Designing a minibinder against a phage tail assembly chaperone

The target was a phage tail assembly chaperone from Alloalcanivorax xenomutans, possibly a single domain of the full protein.

Target sequence: MSKRVYCFDYATGRYTGRDEALPDPEGGQPMVPGNATLVAPPQPSSDGEVAVWRSRTASWELVPDYVEEDVLNDSPLSEEQLATAARRHRNGLLRGCDWTQVPDSPLGESERQEWQMYRQALREVPEQEGFPTEINWPASPASN

Starting binder, a helical minibinder of 89 residues: SLKSMREVIREVLEEYRGKASQEHFNDVIDSLRDLFYSRDKSKVVELAKKNPDVYRALKELLERREERFHNAGDSKKLNKVIRVYALLQ

A model of the two together, with the target as the first chain:
Amino acid sequence: MSKRVYCFDYATGRYTGRDEALPDPEGGQPMVPGNATLVAPPQPSSDGEVAVWRSRTASWELVPDYVEEDVLNDSPLSEEQLATAARRHRNGLLRGCDWTQVPDSPLGESERQEWQMYRQALREVPEQEGFPTEINWPASPASN
Amino acid sequence: SLKSMREVIREVLEEYRGKASQEHFNDVIDSLRDLFYSRDKSKVVELAKKNPDVYRALKELLERREERFHNAGDSKKLNKVIRVYALLQ
């Protein structure tokens, strides 16, 4: 006899709907997919809530739905902490394009100059008026 | 093109599948989901610092998001991701 299963998105755990577990042709327990559970989700109490699967407790939790930009709006960080983080990112970008500055780089002169201008803009990030809270990151020449 | 936060979480989870016990993997999954839905990232990140596998998974997820938003020229989203990464450090 097939069993009702309740599916969720593998990454986010969000409830995605109901399905039927495949019956075992030899009469054993139904197969439950890895992104499904036999536990029915609770009904959301408002339009902004979704049911999310909690793997550690084998239960559903009602949470506010994700909105990509909303999640990142608040920060408890000081400007000093932000400055440190921004410099870390900037330094990583500089390291990522060190290859453009070696003597035997495969770049032509025009491309090498574009990378030099990009790297100079990166070095000047801490001098931007909005640093460290509102940084305008230079565009990488590789994005062309 | 940009990938959503959902897809980045999925890619990180696939890299961790089979590397640890099921219980430990479940901790990673739930922690990444907490980061995904939480309005208070500092508490989620603080808990992750106490679990090395979760810490590494979150760090990788955030670094992939930094790269993607930088390549897309989206400084607003990049600055927001940098803030969350700073909490993890």

The site on the target had three parts. The loop from D9 to G13 and the stretch from W53 to R56 faced binder helices 1 and 2. Target residues P64 to L77 formed a second surface. The third, facing binder helices 4 and 5, combined the target's helical residues A85, R88, H89 and L93 with its loop around W137.

All structures and effects on binding described here came from computation, not experiment. Each trial made one or more replacements in the parent sequence, meaning the best binder up to that point.

Trial 1. Y85L replaced a helix 5 tyrosine that rested against target R88. Under this replacement, predicted affinity went down, and the parent sequence was kept. Leucine found no stable partner, and binder E66 lost its salt bridge to target R88. The aromatic ring may have supported the arginine's flat guanidinium group in a way that leucine could not.

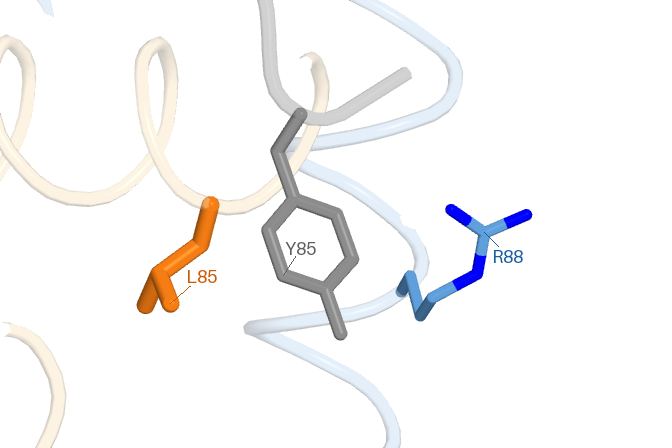
Y85L is shown beside target R88, with the old side chain gray, the new one orange and target residues blue. Each close-up shows one of several predicted models, with close polar atoms joined by dashes; a bond that most other predictions lack is treated as absent in the text.

Trial 2. R17E, I29K, R65L and H70Q were made together. R17 in helix 1 had hydrogen-bonded to target Y10, and I29 in helix 2 had grazed target S55. In helix 4, R65 had no regular partner, while H70 lay against target L93 and Y118, hydrogen-bonding to the latter. The variant was predicted to be better able to bind, and it became the parent sequence. Q70 stayed against target L93 and hydrogen-bonded to target H89 and the P138 backbone, while contacts at the other edited positions were unchanged. Glutamine's flexible amide, both donor and acceptor, offered a plausible explanation, although it was not tested alone.

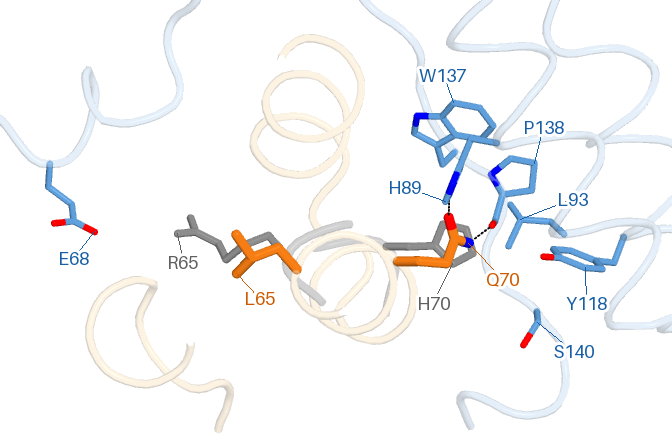
H70Q and R65L are shown with target residues including H89, L93, Y118 and P138.

Trial 3. M5Y replaced a helix 1 methionine that touched target V71 and L72. The computed reading was probably no real difference in affinity, and M5 stayed. Tyrosine met the same hydrophobic residues, suggesting that this patch had room for a ring but gained nothing from it.

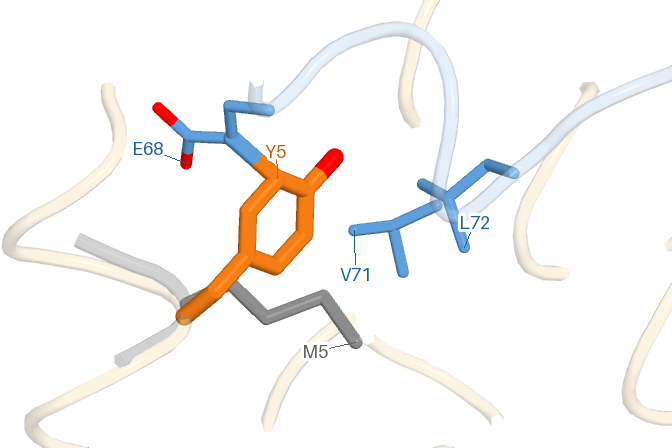
M5Y is shown with target E68, V71 and L72.

Trial 4. This trial combined L13I, E17Q, Q70F and R83M. L13 and E17 in helix 1 had both contacted target Y10, and Q70 had engaged target H89, L93 and P138. R83 in helix 5 had touched target L82 and hydrogen-bonded to the T133 backbone. The set amounted to a downgrade in predicted binding and was dropped. I13, F70 and M83 all made packing contacts, but the hydrogen bonds from positions 17, 70 and 83 disappeared. Packing apparently did not compensate for them, though no single replacement could be blamed.

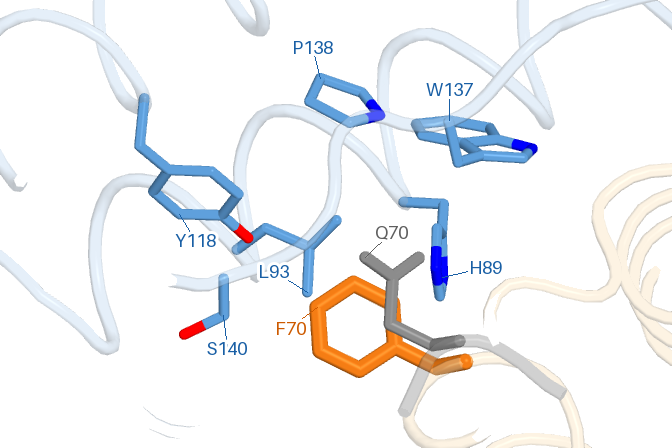
Q70F is shown with target residues including H89, L93, P138 and S140.

Trial 5. N26Y changed a helix 2 asparagine lying against target S55. Grafting it onto the parent sequence left the modelled grip unchanged, so it was not adopted. Tyrosine touched the same serine, which probably offered little extra surface for a ring to cover.

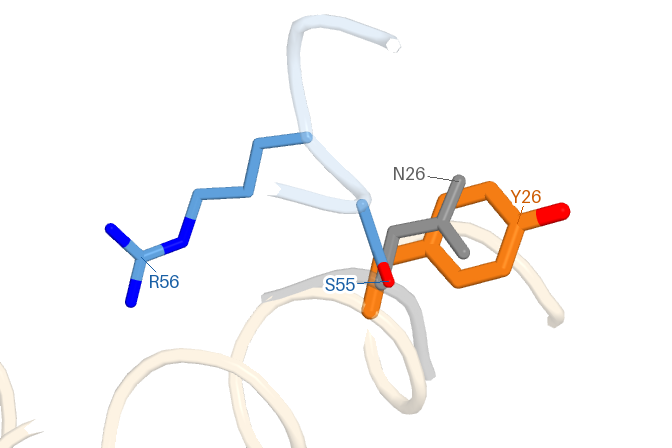
N26Y is shown beside target S55 and R56.

Trial 6. E66Y and V81Y put tyrosines into helices 4 and 5. E66 had formed a salt bridge with target R88 and touched H89, while V81 had only brushed target L72. With both replacements made, binding was predicted to be compromised, and neither was kept. Binder Y66 hydrogen-bonded to target H89, and Y81 settled against target L72. However, the salt bridge was gone, and binder Q70 lost its hold on target H89 and L93. Removing the charge and disturbing a neighbor may have outweighed the new contacts.

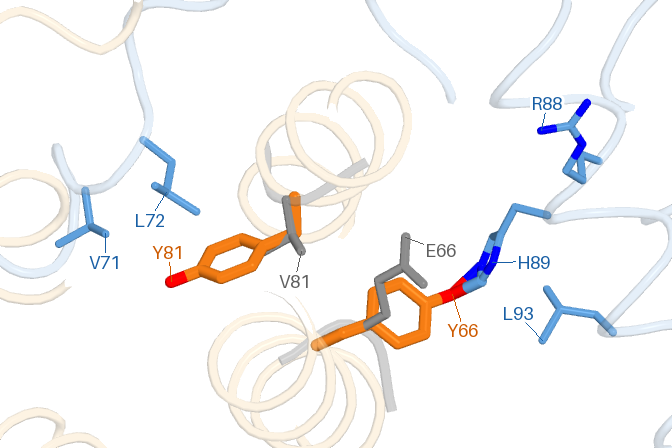
E66Y and V81Y are shown with target V71, L72, R88, H89 and L93.

Trial 7. D30M and R33G in helix 2 accompanied N79P and Y85S in helix 5. D30 had hydrogen-bonded to the target backbone at S55 and R56, R33 at Y10 and W53, and N79 at I135. N79 had also bonded to target W137, and Y85 had leaned on target R88. Under these replacements, predicted affinity fell sharply, and the set was discarded. The binder could not be placed reliably, so its new contacts were unknown. Losing polar anchors on separate parts of the site was a likely cause, perhaps compounded by the tendency of glycine and proline to destabilize helices.

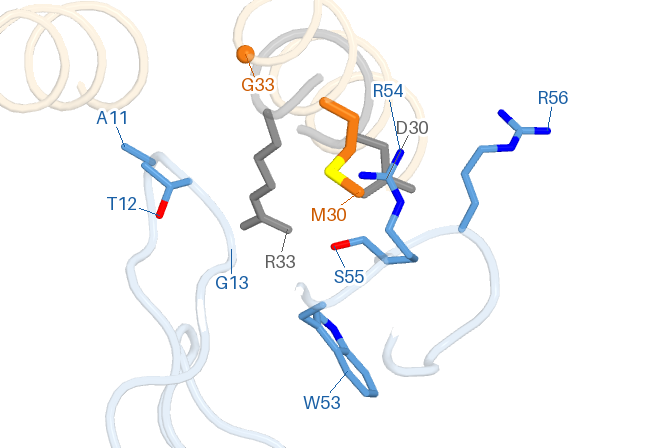
D30M and R33G are laid onto the parent's pose, with target A11 to G13 and W53 to R56.

Trial 8. E14Q removed the charge from a helix 1 residue resting on target Y10. The variant was predicted to be just as able to bind, and E14 remained. The similarly shaped glutamine kept the contact, which suggested that charge mattered little there.

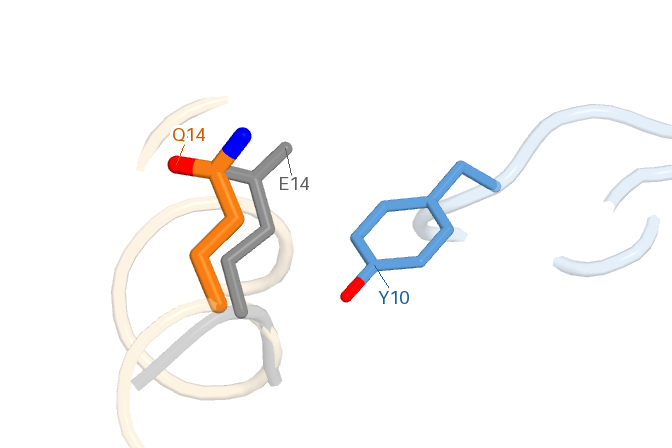
E14Q is shown beside target Y10.

Trial 9. R6K and I82K introduced lysines into helices 1 and 5. R6 had formed a salt bridge with target D9 and touched T12, while I82 had nestled among target A85, H89 and W137. The computed reading was probably a large loss in affinity, and the pair was rejected. No dependable bound arrangement emerged. I82K seemed the likelier cause, since burying a charge among nonpolar and aromatic groups is costly, whereas R6K preserved the existing charge. Neither was tested separately.

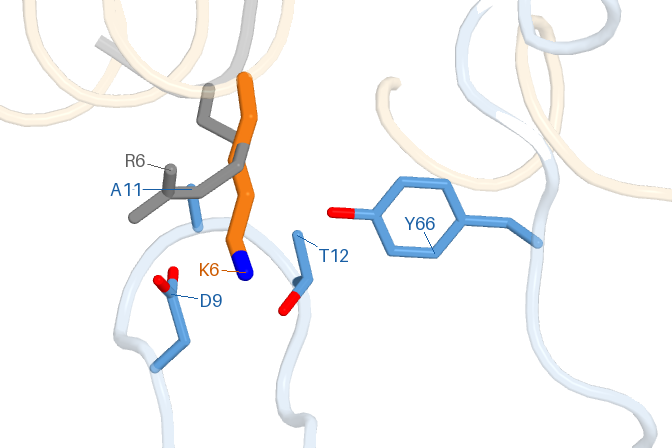
R6K is laid onto the parent's pose, with target D9, A11, T12 and Y66.

Trial 10. S42A removed a helix 3 hydroxyl that hydrogen-bonded to target S75. It counted as a neutral replacement for predicted binding and was not carried forward. Alanine only skimmed target P76. The lost bond was apparently worth little, as is common when water can substitute for a partner.

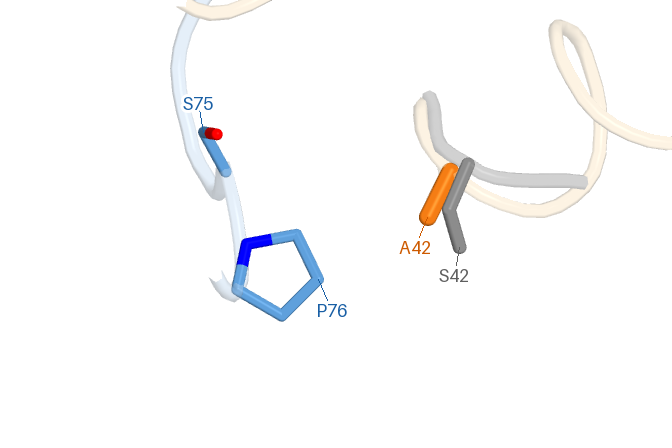
S42A is shown with target S75 and P76.

Trial 11. L2F, in the N-terminal loop, and L47E, in helix 3, replaced leucines that had no lasting contact with the target. Grafting them onto the parent sequence improved its modelled grip, and both were carried forward. F2 lay against target Y66, and its backbone hydrogen-bonded to target E68. Binder R39 also gained a bond to the target's D65 backbone. Aromatic packing may have helped, but an indirect contribution from E47, which remained off the interface, could not be excluded.

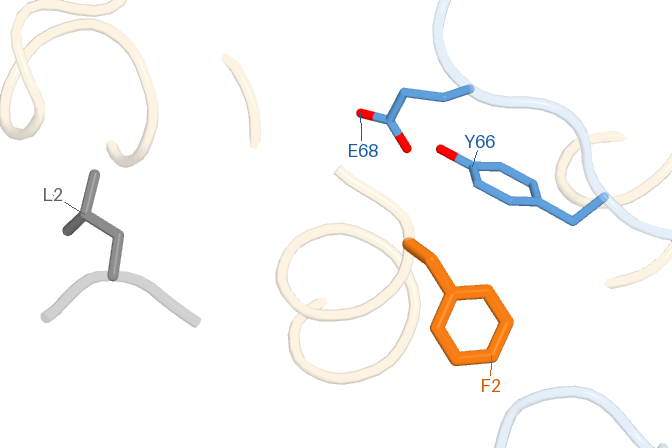
L2F is shown with target Y66 and E68, with the old binder laid onto the new pose.

Trial 12. S31F, K59V, L65M and Q70H came together. S31 in helix 2 had hydrogen-bonded to target R56. In helix 4, K59 and L65 had no regular partners, while Q70 bonded to target H89 and the P138 backbone. With these replacements made, binding was expected to suffer, and the parent sequence stood. F31 made no stable contact, and H70 traded glutamine's bonds for a bond to target Y118. This fitted a preference for glutamine at position 70, although losing the serine's bond could also have explained it.

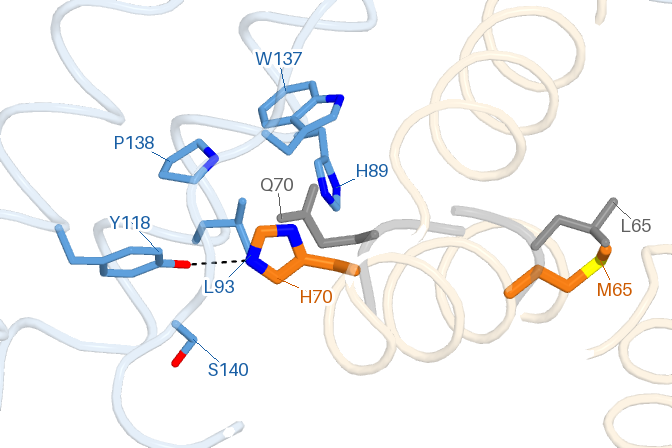
Q70H and L65M are shown with target residues including H89, L93, Y118 and P138.

Trial 13. L78Q replaced a helix 5 leucine seated against target H89 and W137. Under L78Q, computed affinity went down, so leucine stayed. Glutamine still reached target W137 but no longer met H89. These rings probably favored a nonpolar neighbor over an amide that had to shed water without gaining a hydrogen bond.

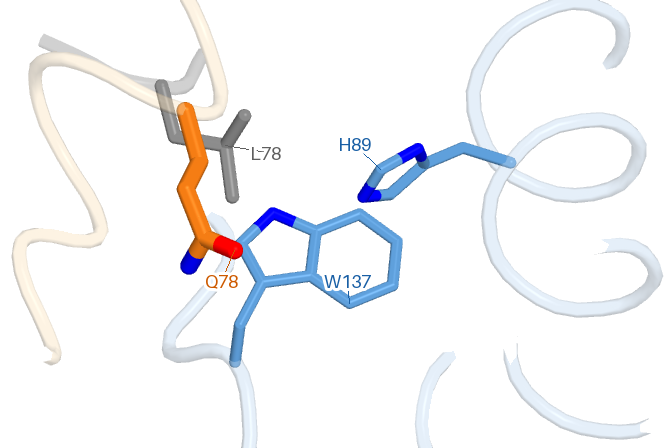
L78Q is shown with target H89 and W137.

Trial 14. L65M was now made alone, at a helix 4 position with no consistent target contact. The variant was predicted to bind about as well as the parent sequence and was not adopted. Methionine likewise stayed clear of the target, suggesting that the loss in trial 12 came from the other replacements.

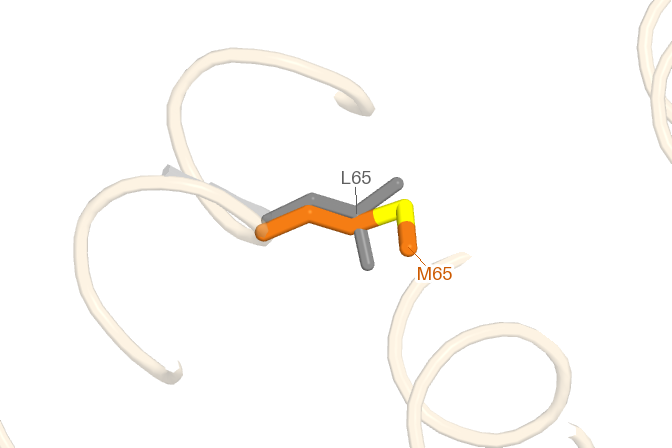
L65M is shown with no target residue close enough to draw.

Trial 15. This trial combined F2W, R6Q, D27E and R33E. F2 had contacted target Y66 and E68, while R6 and helix 2's D27 had formed salt bridges with target D9 and R56, respectively. R33 had bonded to the target backbone at Y10, A11 and W53. The computed reading was probably no real change in affinity, and the parent sequence was retained. The binder shifted position: W2 lost regular contact, Q6 met target Y66, E27 kept the salt bridge, and E33 only grazed target T12 and R54. The contacts did not explain why so much loss was tolerated, but neither arginine appeared indispensable.

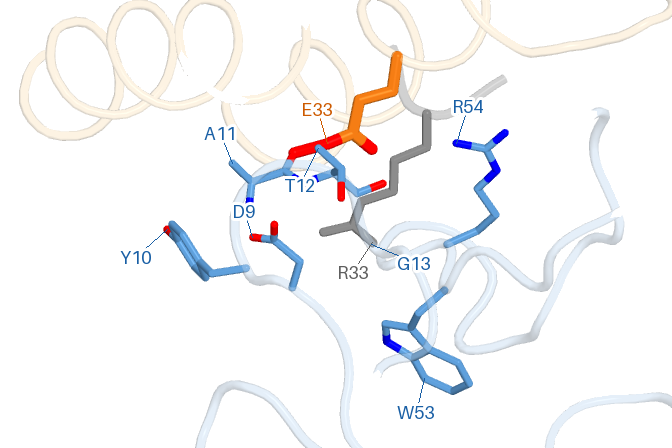
R33E is shown with target D9 to G13, W53 and R54.

Trial 16. K77N replaced a helix 5 lysine that scarcely reached target E68. It proved an upgrade to predicted binding and was kept. N77 had no stable target contact. Elsewhere, binder R6 gained a salt bridge to target E68 and contact with A11, and binder K29 met target Y10, while F2 left target Y66. Removing the lysine may have freed target E68 to pair with R6, though this explanation was indirect.

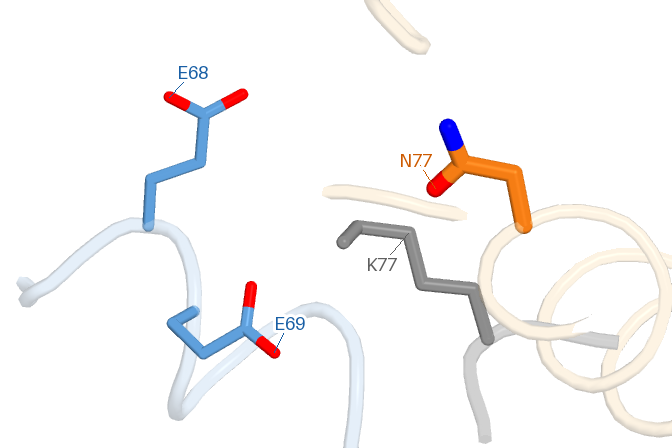
K77N is shown with target E68 and E69.

The best design overall came from trial 16. It carried L2F, R17E, I29K, L47E, R65L, H70Q and K77N, and was predicted to bind far better than the starting binder, with a confidently modelled interface.

Final sequence: SFKSMREVIREVLEEYEGKASQEHFNDVKDSLRDLFYSRDKSKVVEEAKKNPDVYRALKELLERLEERFQNAGDSKNLNKVIRVYALLQ

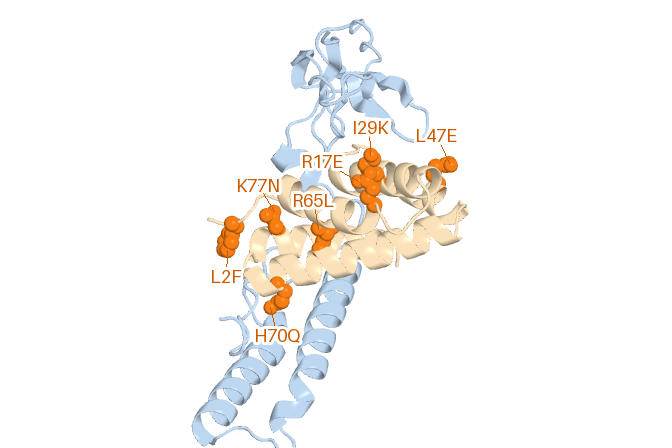
The whole final complex is shown with the target pale blue, the binder pale orange and side chains that differ from the start as orange spheres.

The predictions gave the clearest picture of what this target wanted along binder helices 4 and 5. They favored nonpolar L78 against target H89 and W137, and aromatic Y85 against target R88, each supported by a single replacement. Combined trials pointed, less directly, to nonpolar I82 beside those rings, acidic E66 paired with target R88, and the amides Q70 and N79 bonding to the target loop around W137.

Across the rest of the site, the favored design placed binder R10, L13, E14 and K29 around target Y10, and hydrophobic M5, F36 and Y37 against target L72. Its acidic D27, D30 and D34 matched target R54 and R56, while R6 paired with target D9 and E68. Positions 6 and 33 nevertheless tolerated change when the binder shifted, and the single replacements at 5, 14, 26, 42 and 65 made little difference. The predictions also favored asparagine over lysine at 77, and F2 together with E47. They argued against polar or charged side chains at 78 and 82, against trading the polar contacts of 66 and 70 for aromatic bulk, and, more tentatively, against glycine or proline within the contacting helices.